The target, a viral protein with a PadR-type transcription regulator N-terminal domain, had this sequence: MRLIPQDWRELSALERDVLVGFAAHDEPTTTYQIYTEVNPEKDPNSVYKPARKLKEKGYLEQVAEGDENYEGDPVQITDKGRDLVKQAVVDPALKVK

The starting binder was an antibody Fv: VH: QVQLQQSGPELVRPGASVKMSCKASGYTFTRYGMHWVKQRPGQALEWIGMIRTRDGKATLNQKFRGKATLNVDKSSNTAYMQLSSLTSEDSAVYYCARDNFTIDYWGQGTTLTVSS VL: DIQMTQSPASLSASVGETVTITCRASENIGGRLTWYQQKQGKSPQLLVYNTNLLEEGVPSRFSGSGSGTQFSLKINSLQPEDFGGYFCQHMRRSSSTFGGGTKLEVK

Predicted structure:
């Protein structure tokens, strides 16, 4: 048994940050919103590749809700993703310095 | 290892219907939507619609309403498209393609020939 | 209904040249623009998404740029395998439109 899950160790640093960002939301949100919270000093597109990898691994899912527009579909963390964050993070309420 | 294997060529008469398939492998089928795209010889690609594989909800291009019907079978990881009231205008190659924030993988195409 | 106007329709170039293909949207589409390569007799392959993100495995000689209504795909130092068809696409939640395509031919 490991203290840090192997699945967490296999994520990149940005993938971990993005997944934690989605875990902080109880409702679907956009990759742009997560970008502003996680990586605002970089290109807004920087979180799309991590998001696609997290979706591939079953930690995120797209949902088709809300009015039609040319922005992406809303995204939310899955139960699998939320469980991984809980296993890997000692206290989700801890502030990162 | 993502693969989208489409059904074989179809030769049909005008007025008939055809149902073609797209079998997915190498990934979790219900995590990705499926697009369908038409390409006539020497012409641009034309979007038919997309179906969400997790719940079967489809969105169609207005041009194809009444022409195309999209379905999925989650137990076999297969998407289906039926085309009805076929005319020579429907002769084309039809692609299925996986949705992943954009289209990232395409099937090999199914050739439909509508001939009297 | 959004129209995607792609130019040129055909382009001749030699190995080692740099070429640019453009795509214009009839209205502002933000950055949601995708580029595909389609070789004759083959299905399309993803090159660039969200205007400037290279798909994994795509050579770095490909690059995308643009915003709003004007978008470009640039291919530096053409290789023999780069000749073929190229298409842009804009995709919304409930609709998608492809450009008319560009045929890139060896000179």
């Amino acid at each position: 048994m490991r203290l840090i899950p192997q699945d967490w160790r296999e994520l990149s640093a940005l993938e971990r940050d993005v997944l934690v960002g989605f875990a902080a939301h109880d409702e679907p949100t956009t990759t742009y919103q997560i970008y502003t919270e996680v990586n605002p000093e970089k290109d807004p597109n920087s979180v799309y590749k991590p998001a696609r990898k997290l979706k591939e691994k079953g930690y995120l899912e797209q949902v088709a809700e809300g009015d039609e527009n040319y922005e992406g579909d809303p995204v939310q963390i899955t139960d699998k993703g939320r469980d991984l964050v809980k296993q890997a993070v000692v206290d989700p309420a801890l502030k990162v310095k | 290892q993502v693969q989208l294997q489409q059904s074989g060529p179809e030769l049909v008469r005008p007025g008939a219907s055809v149902k073609m398939s797209c079998k997915a492998s190498g990934y979790t089928f219900t995590r990705y939507g499926m697009h369908w795209v038409k390409q006539r010889p020497g012409q641009a690609l034309e979007w038919i619609g997309m179906i969400r594989t997790r719940d079967g909800k489809a969105t169609l291009n207005q041009k194809f309403r009444g022409k195309a019907t999209l379905n999925v079978d989650k137990s076999s990881n297969t998407a289906y498209m039926q085309l009805s009231s076929l005319t020579s205008e429907d002769s084309a190659v039809y692609y299925c393609a996986r949705d992943n924030f954009t289209i990232d993988y395409w099937g090999q195409g199914t050739t439909l020939t509508v001939s009297s | 209904d959004i129209q995607m106007t792609q130019s040129p329709a055909s382009l001749s170039a030699s190995v080692g040249e740099t070429v640019t293909i453009t795509c214009r949207a009839s209205e502002n589409i933000g950055g949601r623009l995708t580029w595909y390569q389609q070789k004759q007799g083959k299905s399309p392959q993803l090159l660039v998404y969200n205007t400037n993100l290279l798909e994994e495995g795509v050579p770095s000689r490909f690059s995308g740029s643009g915003s709003g209504t004007q978008f470009s795909l640039k291919i530096n130092s053409l290789q023999p395998e780069d000749f073929g068809g190229y298409f842009c696409q804009h995709m919304r939640r409930s609709s998608s439109t492809f450009g008319g395509g560009t045929k890139l031919e060896v000179k």

The site comprised a helical stretch of the target, from N45 to E56, and the strands and acidic loop from Q62 to V75. The light chain's CDR-L2 and the heavy chain's CDR-H3 faced the helix, while CDR-H2 and CDR-L3 reached toward the loop. Antibody residues are marked heavy or light and numbered sequentially along each chain; all others belong to the target. All structures and changes in binding described here were predicted, and none was measured. Each step edited the template, the best design up to that point.

Step 1 made heavy F101Y in CDR-H3, and predicted affinity was lower. The phenylalanine had nestled among Y48, A51, R52, K55, Q62 and V75. With tyrosine the complex could not be placed reliably, perhaps because this pocket had little room for an added hydroxyl.

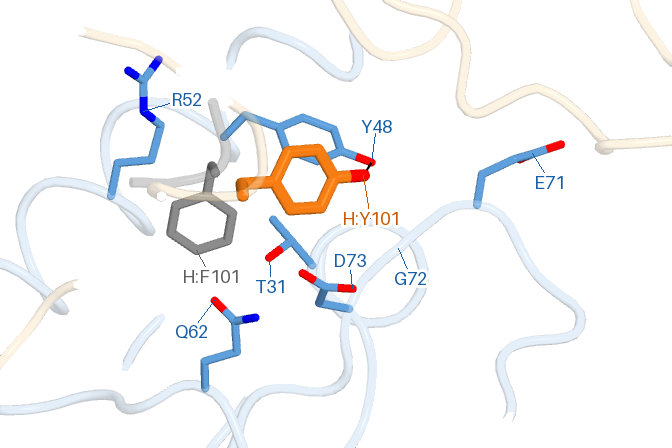
Heavy F101Y near target Y48, R52 and Q62, with the old side chain gray, the new one orange and target residues blue. Only one of the repeated predictions is pictured each time, with dashes for its possible hydrogen bonds; some don't hold up in repeat predictions, and the text doesn't count them.

Step 2 combined heavy F101M with light R92K in CDR-L3, for a predicted gain. Methionine kept the pocket contacts except V75, and its backbone formed hydrogen bonds with Y48 and Q62. A flexible, nonpolar chain may have let the loop settle better than a rigid ring did. Light K92 gave up the arginine's contact with N69. Neither edit was tested alone, and both entered the template.

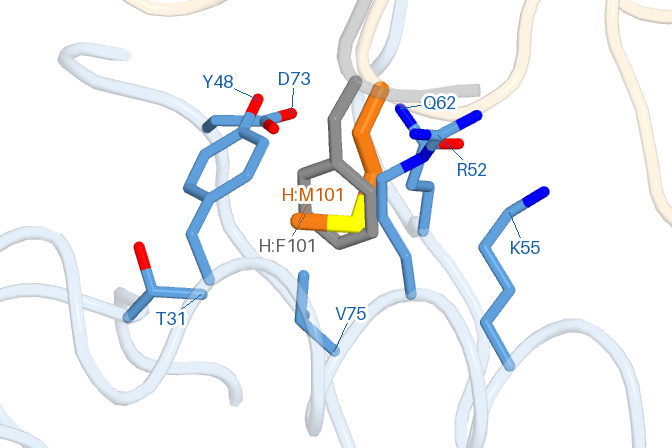
Heavy F101M with target Y48, R52, K55 and Q62.

Step 3 introduced heavy Y32L and R52M with light Y49R and R93K, and ranked far lower. No dependable pose emerged. In the template, the heavy residues had touched K55 and E65, respectively, and light R93 had bonded to the D67 backbone. Light Y49 had lain against Y48, K49 and R52, where arginine would probably meet repulsion, though the edits could not be separated.

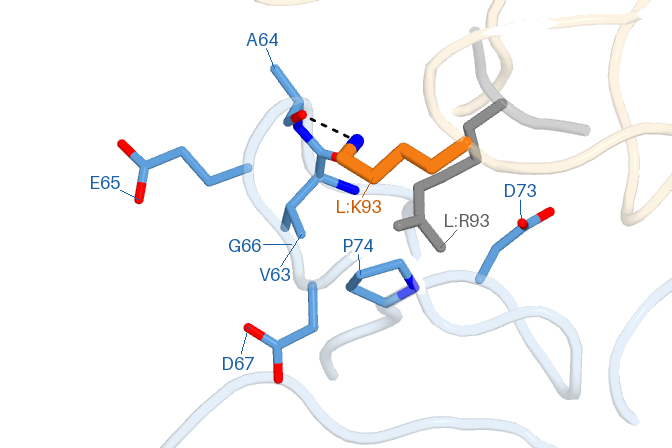
Light R93K beside target A64, D67 and P74.

Step 4 made heavy T59H and N100W with light N50I and L54Y. The predicted loss was large, and the binding arrangement uncertain. Every replaced residue had made hydrogen bonds: heavy T59 to G66, heavy N100 to R52, K55 and E56, light N50 to N45, and light L54 to K49. Bulkier side chains may have crowded these close polar contacts.

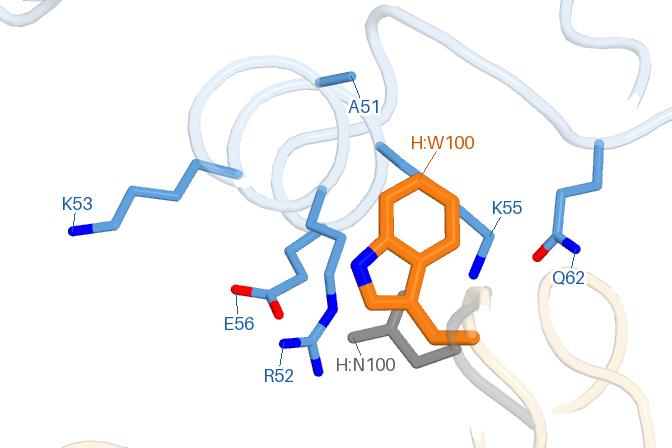
Heavy N100W, laid onto the template's pose, with target R52, K55 and E56.

Step 5 tested light L54P alone, in CDR-L2, and was inferior by the score. Leucine's backbone had formed a hydrogen bond with K49, whereas proline kept no consistent contact. Its ring restricts the backbone, which may have put that bond out of reach.

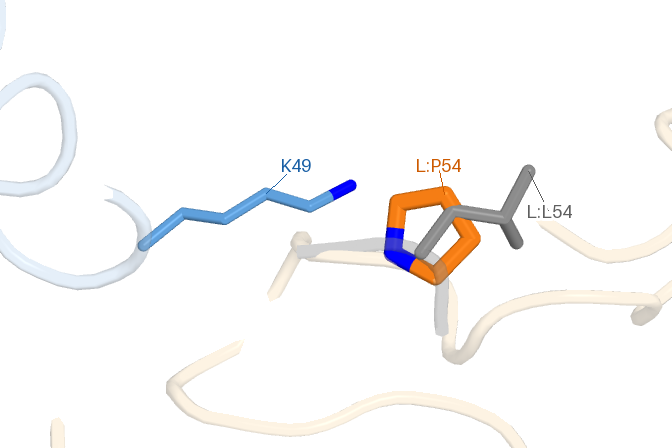
Light L54P beside target K49.

Step 6 paired heavy T59S with light L53M and was much less likely to bind, by the model. Heavy T59 had bonded to the G66 backbone, and light L53 had rested on N45, Y48 and K49. Both edits were chemically mild, and without a trustworthy pose the size of the loss went unexplained.

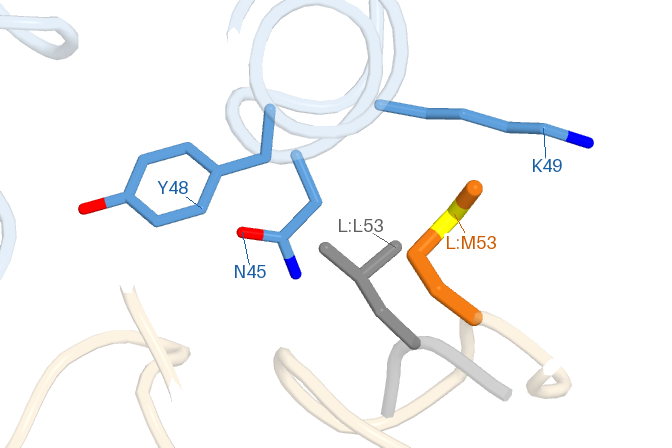
Light L53M with target N45, Y48 and K49.

Step 7, heavy R54F with light E55Y, ranked much lower. Heavy R54 had formed a salt bridge with E65, and light E55 another with R52. Neutral aromatic rings could replace neither charge, a plausible reason why the model found no convincing placement.

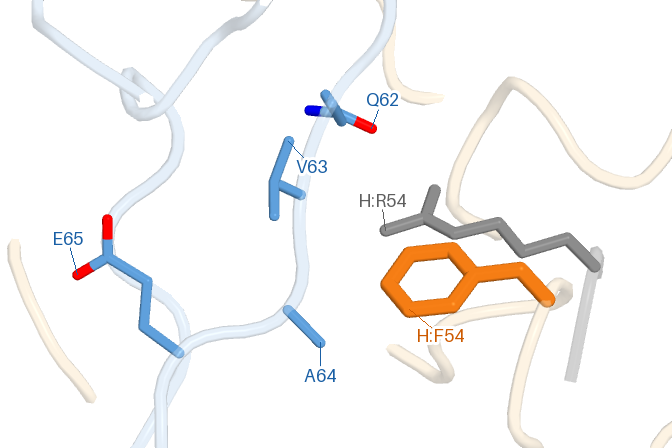
Heavy R54F with target Q62 through E65.

Step 8 made heavy Y32F and D99E with light R32K and L54P, and predicted affinity was higher. Heavy F32, in CDR-H1, lay against E56 as well as K55. Heavy E99 only grazed K55, where aspartate had bonded to Q62, while light K32 and P54 merely brushed Y48 and K49, respectively. Nearby, heavy R98 gained a salt bridge with E56. All four edits were carried forward. Since light L54P had lost on its own, the others probably offset its cost or changed its context.

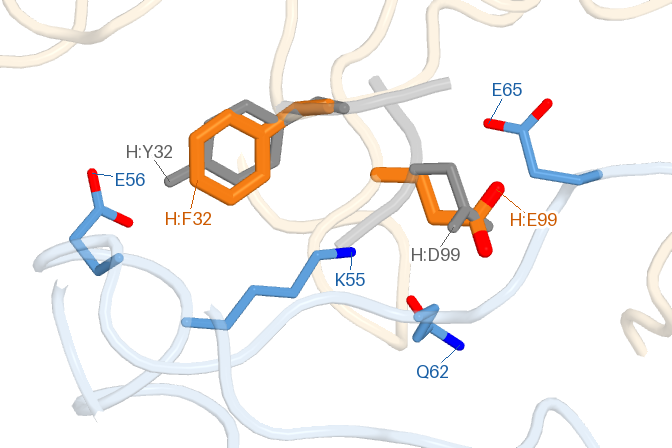
Heavy Y32F and D99E with target K55, E56 and Q62.

Step 9 joined heavy T102S to light R93W and gave a large predicted loss. Serine let go of R52, which threonine had touched. Light R93 had met A64, bonded to the Y70 backbone and formed a salt bridge with D73; tryptophan simply leaned on E65 and G66. The acidic loop probably suited arginine better, although either edit could have contributed.

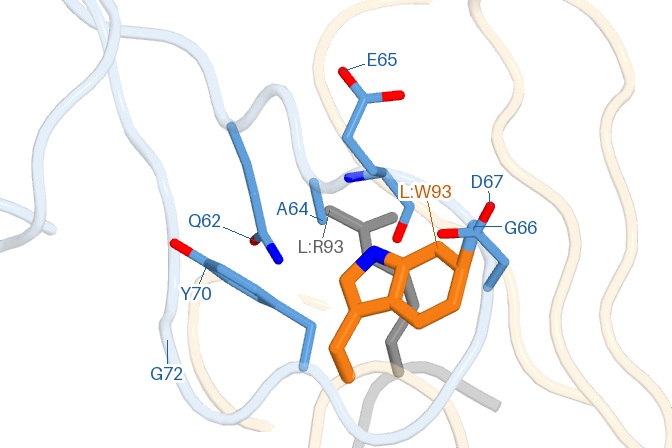
Light R93W with target A64, E65, G66 and Y70.

Step 10 made heavy T102V alone, in CDR-H3, and was superior by the score. Valine has threonine's shape with a methyl in place of the hydroxyl, and it stayed against R52, plausibly suiting the hydrocarbon part of that side chain. Elsewhere, heavy M50 reached E65, and heavy R52 moved from A64 to E65. This design became the template.

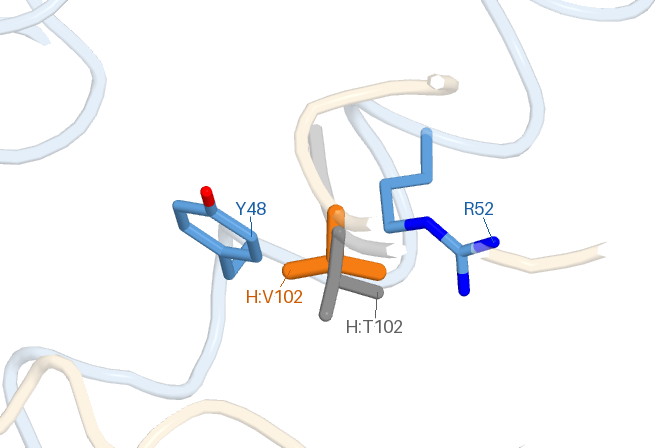
Heavy T102V with target Y48 and R52.

Step 11 made heavy R54Y in CDR-H2, and predicted affinity fell sharply. Arginine had bonded to the backbone of Q62 and V63 and paired with the charge of E65. Tyrosine scarcely reached A64, and heavy M50 and R52 also lost contacts with E65. Together with step 7, this suggested that a long, positive hydrogen-bond donor helped anchor the loop.

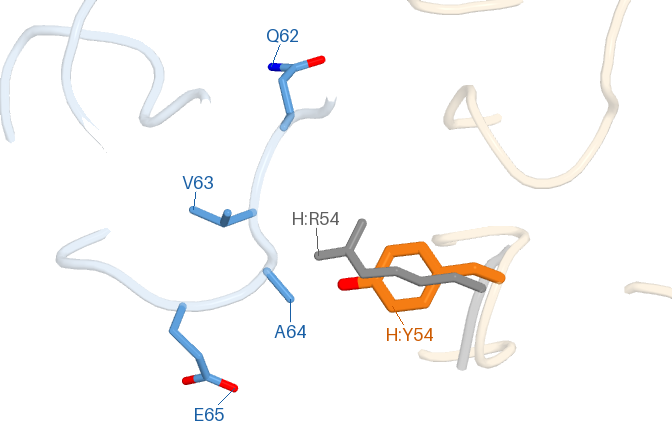
Heavy R54Y with target Q62 through E65.

Step 12, the framework edit light Y49K, was far inferior by the score. The tyrosine ring had lain against Y48 and R52, and the lysine variant had no reliable pose. Like the arginine in step 3, it probably traded a broad packing surface for an unwelcome positive charge near K49 and R52.

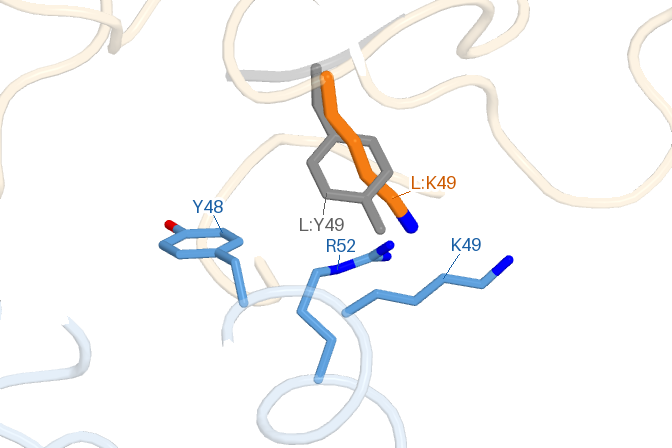
Light Y49K, laid onto the template's pose, with target Y48, K49 and R52.

Step 13 combined heavy R31E, G33D and R98I with light L53I, and ranked far lower, with its pose unresolved. Heavy R31 had bonded to K55 and G58, heavy R98 had paired with E56, and light L53 had covered N45 and Y48. Heavy G33 had sat close to E65. Removing positive charges and adding negative ones near these glutamates may have been costly.

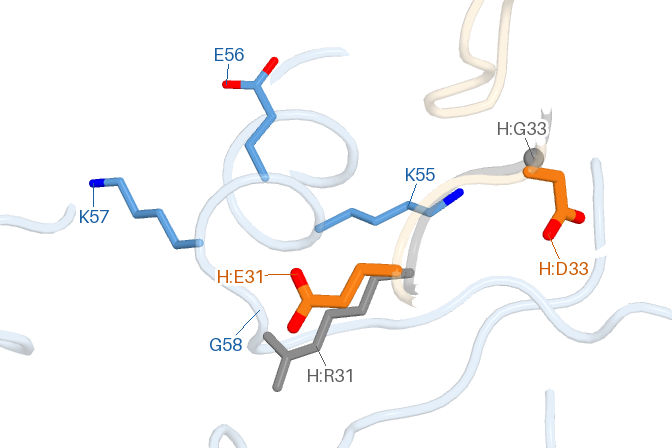
Heavy R31E and G33D with target K55, E56 and G58.

Step 14 made heavy F32G, for a large predicted loss. The ring had rested on K55 and E56, but glycine, lacking a side chain, hardly met K55. Heavy R54 also switched its salt bridge from E65 to E61, and heavy T59 lost G66, suggesting that the ring helped position neighbouring loops.

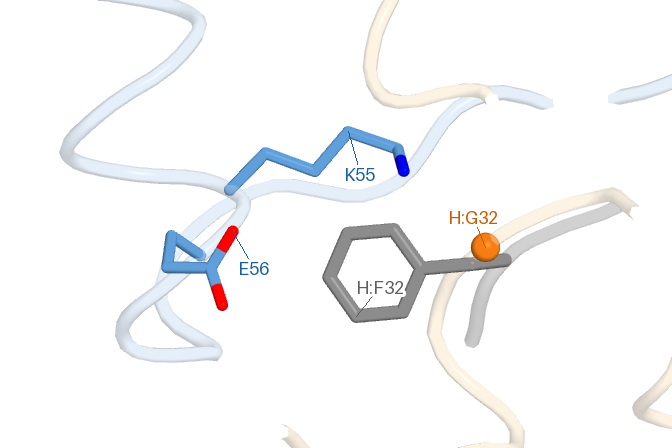
Heavy F32G with target K55 and E56.

Step 15 made heavy Y27T, F32Y, G33I and R52F, and was much less likely to bind, by the model. The pose shifted. Heavy T27 gained a hydrogen bond to E56 and heavy I33 grazed Q62, but heavy Y32 lost hold of the target. Heavy F52 lay along Q62 to A64, giving up arginine's bond to the E65 backbone and salt bridge with D67. The new contacts apparently did not repay those lost.

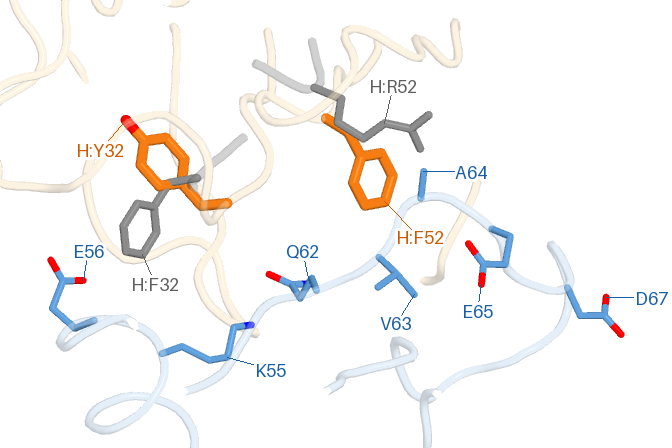
Heavy R52F and F32Y with target K55, E56, A64, E65 and D67.

Step 16 made heavy Y27M, F32M, R52K and N100G, and predicted affinity was far lower. Heavy Y27 had only skimmed E56, but the edits also removed the ring against K55, the arginine at E65 and D67, and the asparagine bonded to R52 and E56. With no credible pose, the loss could not be assigned to any one of them.

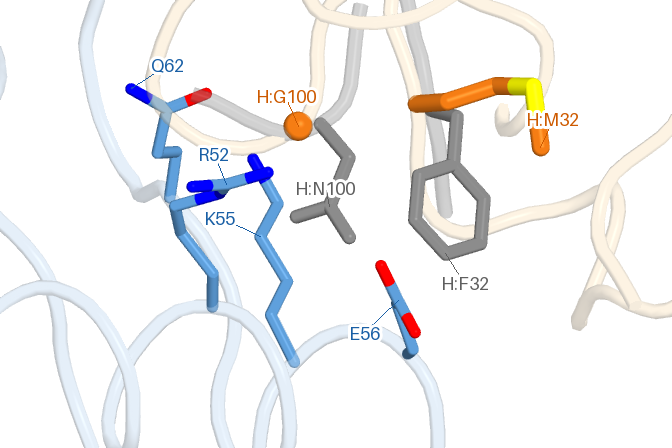
Heavy N100G and F32M with target R52, K55 and E56.

The best design was the template from step 10: VH: QVQLQQSGPELVRPGASVKMSCKASGYTFTRFGMHWVKQRPGQALEWIGMIRTRDGKATLNQKFRGKATLNVDKSSNTAYMQLSSLTSEDSAVYYCARENMVIDYWGQGTTLTVSS VL: DIQMTQSPASLSASVGETVTITCRASENIGGKLTWYQQKQGKSPQLLVYNTNLPEEGVPSRFSGSGSGTQFSLKINSLQPEDFGGYFCQHMKRSSSTFGGGTKLEVK

It carried heavy Y32F, D99E, F101M and T102V with light R32K, L54P and R92K. It ranked far higher than the start, and its interface was predicted with confidence.

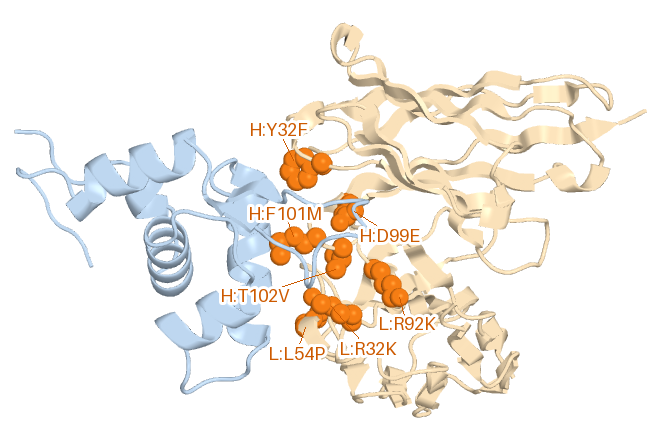
The final complex, with the target pale blue, the binder pale orange and side chains that differ from the start as orange spheres.

Against the target's helix, the predictions favored nonpolar packing bordered by polar partners. Methionine at heavy 101 filled the pocket around Y48, A51 and Q62, valine at heavy 102 met R52, and aromatic rings at heavy 32 and light 49 covered K55 and Y48, respectively. Heavy D104 and light E55 matched the charge of R52, heavy R98 matched E56, and asparagines at heavy 100 and light 50 supplied hydrogen bonds. Against the acidic loop, the predictions favored arginines at heavy 52, heavy 54 and light 93, which could engage both carboxylates and backbone.

The clearest things to avoid, each tested alone, were tyrosine at heavy 54 or 101, lysine at light 49 and glycine at heavy 32. Proline at light 54 remained doubtful despite its place in the best design. Overall, the predictions favored keeping the charge pairs intact while making modest adjustments to the nonpolar side chains between them.